The binder covers a mostly helical face of a TerB family tellurite resistance protein from Myxococcia. Hydrophobic side chains line the middle of this surface, with acidic residues along one edge and arginines on another. The binder is a 90-residue miniprotein that meets it with three helices.

Target sequence: MAAMNAQQESMVKSLVAVAWADGRMEQEESEVVQALVSAFEIAPEDVEAVLEYARTPRTLDDAPIAGLTPEQRKTLLEHAVILTYIDGEQDAQERAVLRDLIGRLGLSEEEAATILVTAEERARRLLDLL

Starting binder: MSRLEKVAELFIDVIKRMVPEISKKEVKEVRKLFQKLIKRFRKENPNPGPDELMFQSLVLGVLAIQILRLLLKIYKAKRKKKGGKGKNNN

All structures and outcomes here come from a computer model, so they are plausible predictions that no experiment has checked. Each mutant is compared with the template, the best design up to that point. Replaced residues always belong to the binder, and the partners they touch belong to the target.

What does F41Y/R69N do? F41, on helix 2, rests on target L126, while R69, on helix 3, forms salt bridges with target E29 and D87.

Result: Predicted binding is weaker. Y41 keeps its contact, but N69 only grazes target E28 and E29. A short, neutral side chain is probably a poor substitute for arginine at this acidic edge.

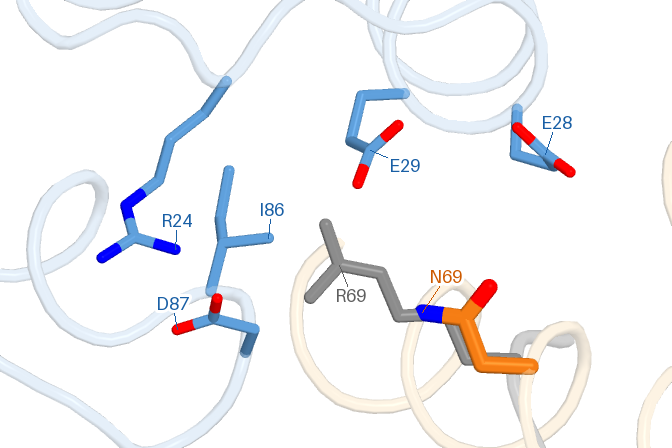
R69N near target E28, E29 and D87, with the old side chain gray, the new one orange and target residues blue. In every panel, a dashed line is a polar contact in that particular model; only those that persist from model to model count as bonds in the text.

How does K36N/L37Y fare? Both sit on helix 2, where K36 brushes target L129 and L37 lies against L126.

Result: The pair is predicted to be severely damaging. The model cannot place the binder reliably, so there are no contacts to show which replacement is responsible.

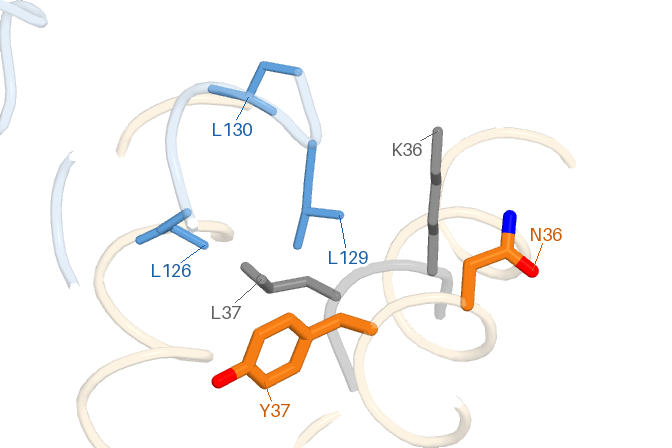
K36N and L37Y beside target L126, L129 and L130.

What happens with V14H/I65T? V14, on helix 1, touches target E31, and I65, on helix 3, fits against E29, V32 and I86.

Result: This mutant is predicted to be damaging. H14 still touches E31, and T65 hydrogen bonds to the I86 backbone, but the binder shifts and helix 1 loses contacts with target V32 and A39. A polar threonine may be ill suited to the hydrophobic spot between V32 and I86.

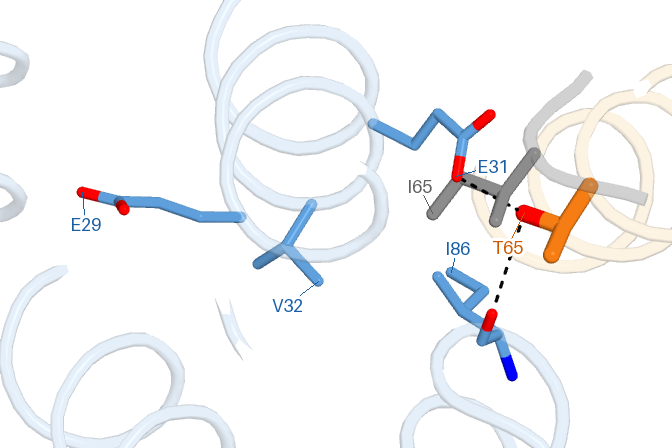
I65T among target E29, E31, V32 and I86.

What follows from F11A/E44P? F11, on helix 1, covers target V32, A35 and L36. E44, on helix 2, pairs with R122 and R125.

Result: Predicted binding weakens. Neither new residue holds a steady contact. Alanine is probably too small to cover the patch, while proline removes the charge and may distort the helix.

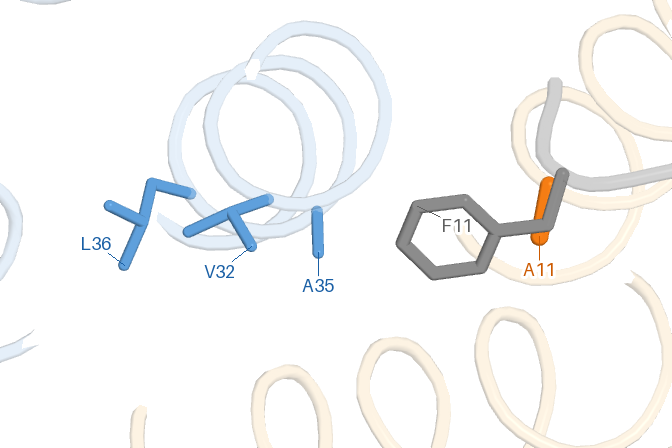
F11A opposite target V32, A35 and L36.

What is the effect of E52Q/Q66L? On helix 3, E52 forms a salt bridge with target R122, and Q66 hydrogen bonds to the backbone of Y85 and I86.

Result: Predicted binding is far weaker, and no dependable complex emerges. Glutamine lacks the charge and leucine's side chain cannot hydrogen bond, so either loss could matter.

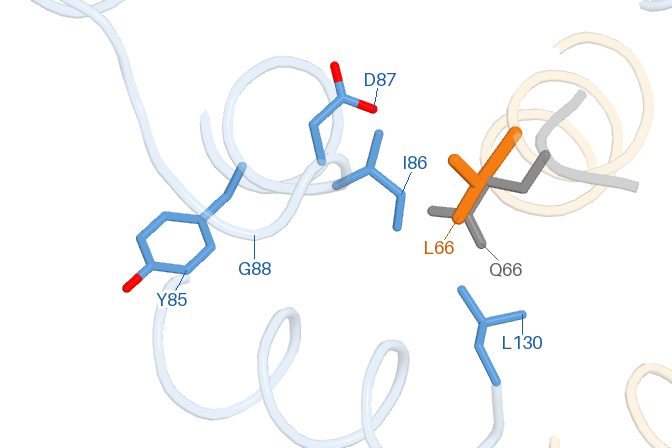
Q66L near target Y85, I86 and D87.

What about R3T/E52D? R3, early in helix 1, lightly touches target A39, F40 and E41. E52 is the partner of R122.

Result: Heavy damage is predicted, again with no trustworthy placement. Both mutants at position 52 share this outcome, suggesting that glutamate's reach matters along with its charge, though each carries a second replacement.

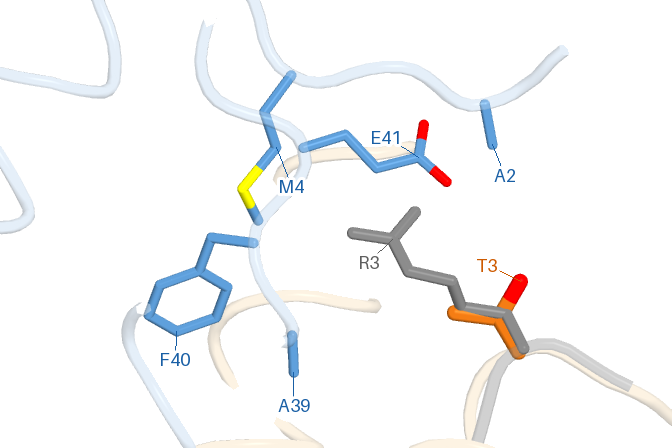
R3T, overlaid on the template's pose, near target A39, F40 and E41.

How does F11V/L68Y compare? F11 spans target V32, A35 and L36, and L68, on helix 3, leans on E28.

Result: The model predicts weaker binding. Y68 hydrogen bonds to E28, but V11 scarcely reaches A35. Binder E44 also loses its salt bridges, so the cost may extend beyond the reduced packing at position 11.

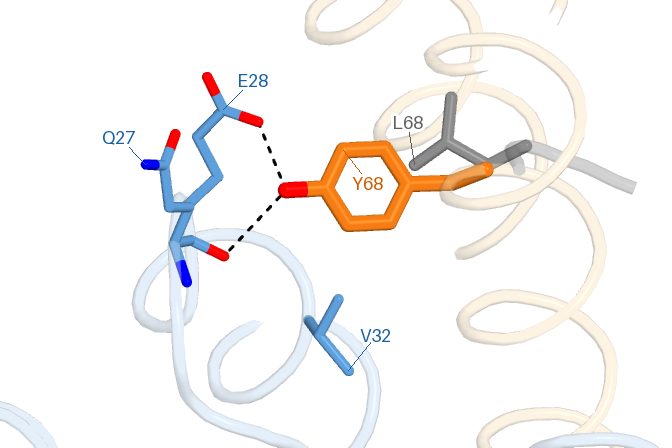
L68Y beside target Q27, E28 and V32.

What comes of F11L/L72K? F11 sits on that same hydrophobic patch, while L72, on helix 3, touches target E28.

Result: The pair is predicted to be advantageous, and the mutant becomes the template. L11 retains contact with V32, and K72 adds a salt bridge to its packing on E28. Matching charge at the acidic edge is a likely benefit, though leucine may contribute too.

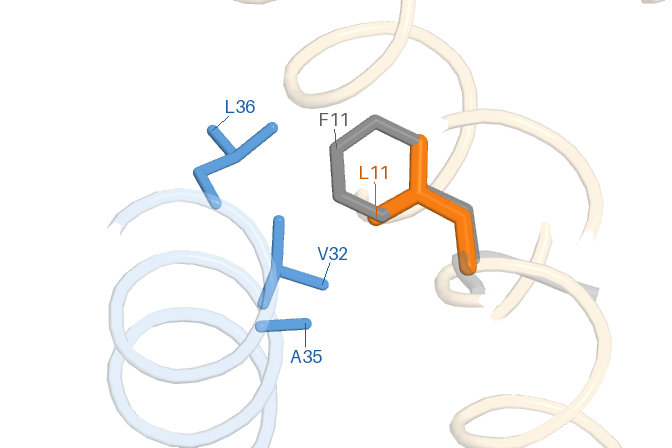
F11L against target V32, A35 and L36.

What does L10Y/R40M change? L10, on helix 1, contacts target A39. R40, on helix 2, rests on L129, close to the like charge of R125.

Result: Predicted binding drops sharply. Y10 spreads over A35, S38 and A39, and M40 lies along R125, L126 and L129. However, binder R3 loses its salt bridge to target E41, and binder D51 leaves target T75 and H79. The added packing may pull the binder out of register.

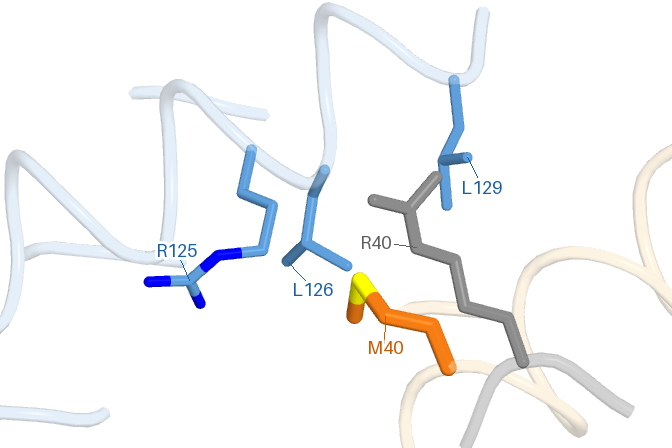
R40M alongside target R125, L126 and L129.

How does the binder respond to M54L/K72R? M54, on helix 3, reaches target Q8, M11, F40 and H79. K72 packs and pairs with E28.

Result: The replacements are predicted to be very damaging. R72 keeps the salt bridge without the packing, and L54 touches only M11 and F40. Branched leucine may fill this recess less well than long, flexible methionine.

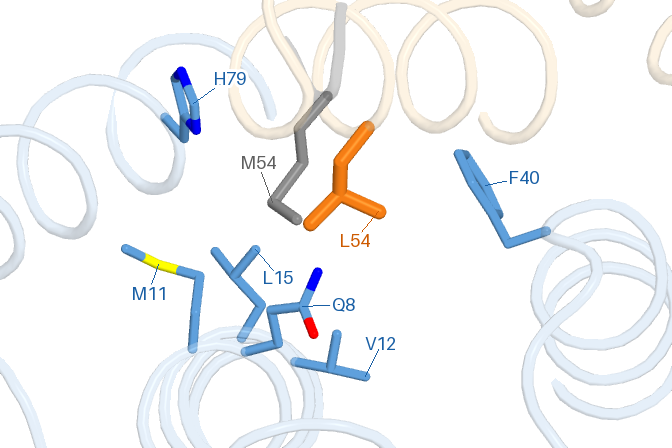
M54L among target Q8, M11, F40 and H79.

Where does L10R/R69Y lead? L10 touches target A39, and R69 bridges E29 and D87.

Result: Much weaker binding is predicted. R10 lies on S38 and A39, while Y69 packs against E28 and hydrogen bonds to E29 but forms no salt bridge. Binder R3 and D51 lose the same contacts as in the L10Y mutant, hinting that bulk at position 10 adds to the cost of the missing charge.

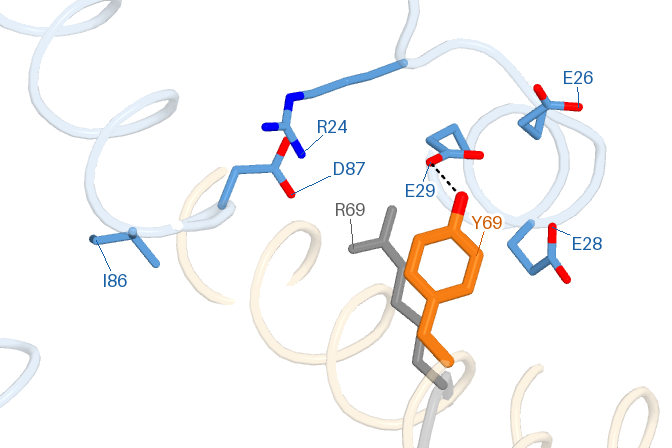
R69Y near target E28, E29 and D87.

What is the outcome of S57Q/I65V? Both are on helix 3, with S57 against target F40 and I65 against E29, V32 and I86.

Result: Predicted binding is stronger, and both replacements enter the template. Q57 hydrogen bonds to the A39 backbone, and V65 contacts E31, V32 and I86. The binder shifts, bringing its L11 onto target A35 and S38 and breaking the bridge from its R17 to target E31. Glutamine's reach and a smaller but still nonpolar residue at 65 may together allow a better fit.

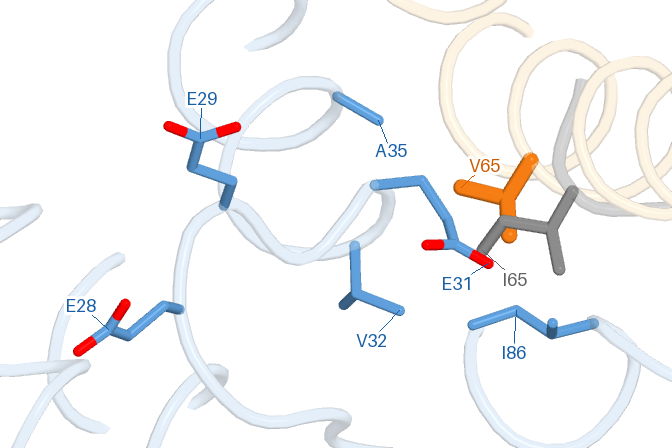
I65V among target E31, V32 and I86.

How does L11V/L37F turn out? L11 now rests on target A35 and S38, and L37 on L126 and L129.

Result: The pair is predicted to be tolerated, with no clear gain, so the template stays. V11 only skims S38, F37 moves to L127, and binder E44 loses its salt bridges. New packing elsewhere, including binder M54 on target A39, may offset those losses.

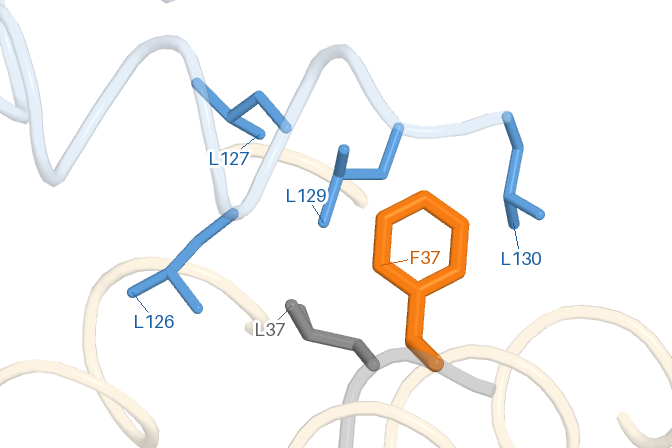
L37F beside target L126, L127 and L129.

What does F55L/L68I bring? F55, on helix 3, contacts target E78, I82, R122 and L126, while L68 now touches E31.

Result: An advantage is predicted, and this mutant is the new template. L55 settles against E78, H79 and I82, and I68 stays on E31. Leucine may fit this part of the surface more snugly than a ring, although the two replacements cannot be judged separately.

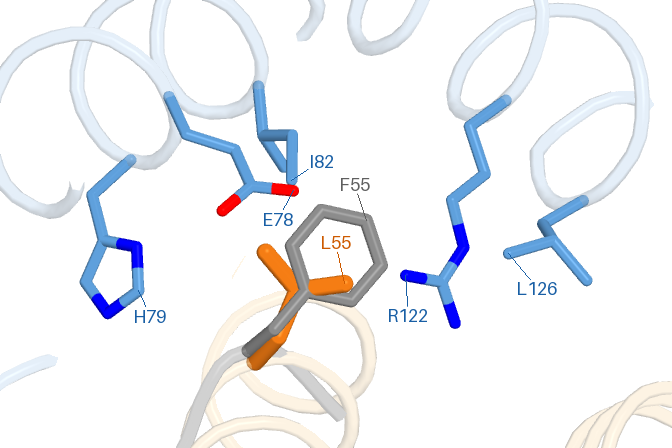
F55L among target E78, H79, I82, R122 and L126.

What happens with L11Y/Q57R? L11 lies on target A35 and S38, and Q57 hydrogen bonds to E41 and the A39 backbone.

Result: Predicted binding is far weaker. Y11 hydrogen bonds to the A35 backbone, and R57 keeps the A39 bond while forming a salt bridge with E41. Binder V7 loses target E41, and binder R40 loses target D128. Crowding by the larger side chains is possible, but the contacts do not explain so large a drop.

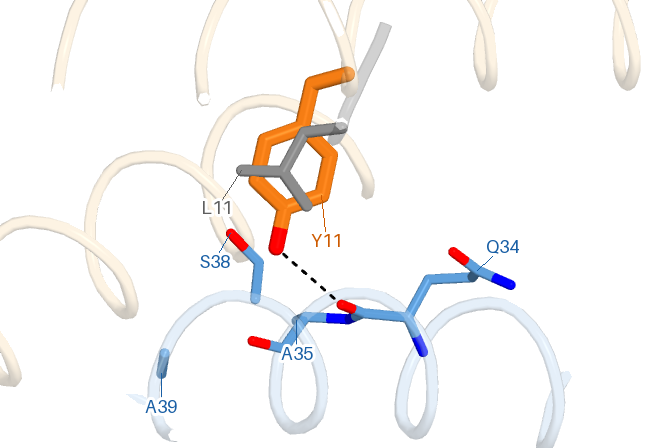
L11Y near target A35, S38 and A39.

What is the effect of L10V/L63R? L10 now hardly touches target S38, whereas L63, on helix 3, nestles against L129 and L130.

Result: This combination is predicted to be damaging. V10 remains marginal. R63 hydrogen bonds to the L126 backbone and touches L127 and L130, but binder K36 and L37 lose target L129. A charge probably sits poorly among these leucines.

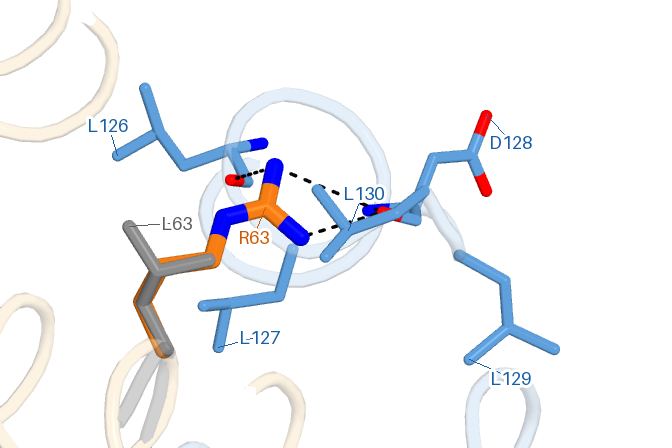
L63R among target L126, L127, L129 and L130.

How does L58M/I68L fare? L58, on helix 3, packs against target H79 and I82, and I68 against E31.

Result: Predicted binding is weaker. M58 leaves I82 and reaches L15, L36 and L83 as well as H79, while L68 keeps E31. The contacts offer no clear cause, and the return to leucine at 68 may share the blame.

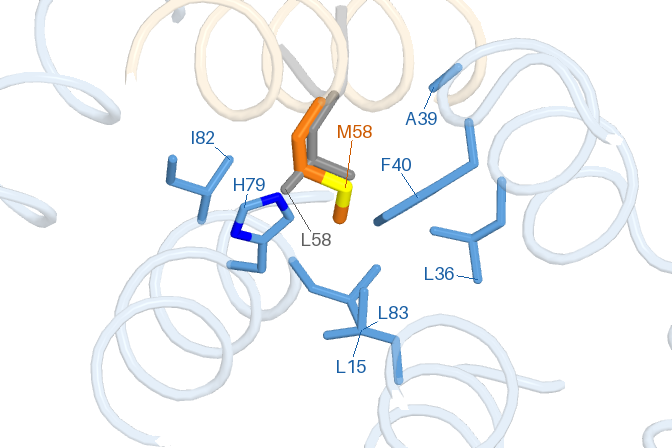
L58M among target L15, L36, H79, I82 and L83.

What does R3K/I67E do? R3 forms a salt bridge with target E41, and I67, on helix 3, covers L130.

Result: The mutant is predicted to bind more weakly. K3 preserves the bridge, but E67 makes no lasting contact, and binder K36 and L37 come off target L129. Losing hydrophobic cover at the target's tail is the likelier cause.

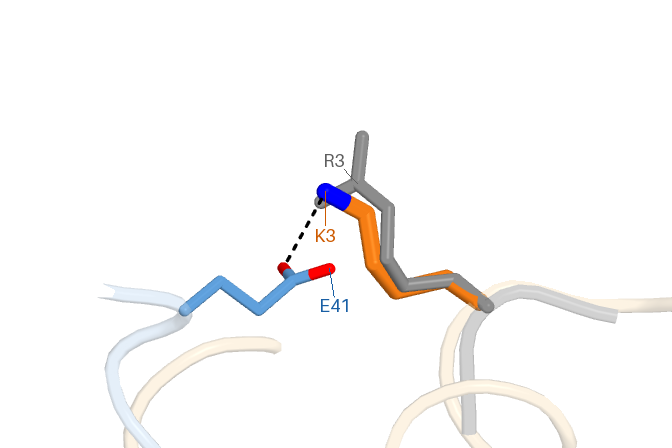
R3K beside target E41.

The best design carries F11L/F55L/S57Q/I65V/L68I/L72K. Its predicted binding is far stronger than that of the starting binder, and the model is confident in its interface.

Final binder: MSRLEKVAELLIDVIKRMVPEISKKEVKEVRKLFQKLIKRFRKENPNPGPDELMLQQLVLGVLAVQIIRLLKKIYKAKRKKKGGKGKNNN

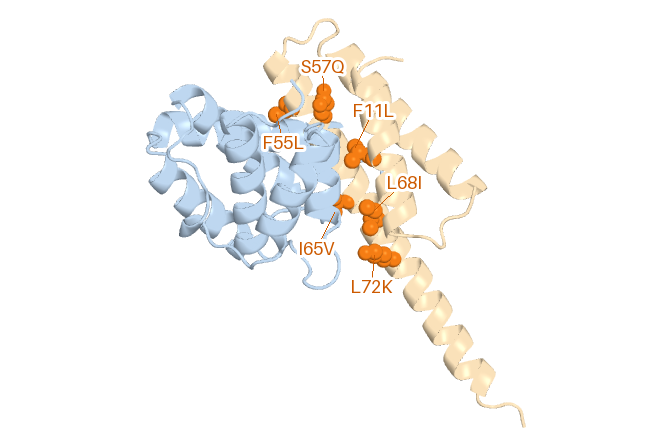
The final complex, with the target pale blue, the binder pale orange and side chains that differ from the start as orange spheres.

For this target, the predictions favor a hydrophobic center supplied by binder helix 3. L55, L58, V59, V62 and V65 cover the surface around target V32, H79, I82 and I86, and methionine at 54 reaches target F40. Binder L37, F41, L63 and I67 cover the target's C-terminal leucines, while a medium-sized leucine suits position 11.

Around that center, the predictions favor matched charges: binder R69 and K72 at the acidic edge formed by target E31 and D87, R3 near target E41, and glutamates at 44 and 52 facing the target's arginines. Glutamines at 57 and 66 hydrogen bond to the target backbone.

Since replacements came in pairs, the cautions are inferences. The predictions argue against altering E52, neutralizing R69, adding bulk at 10, placing charges at 63 or 67, or making 65 polar. Extra contacts alone are a poor guide, as several mutants gain them while their predicted binding weakens.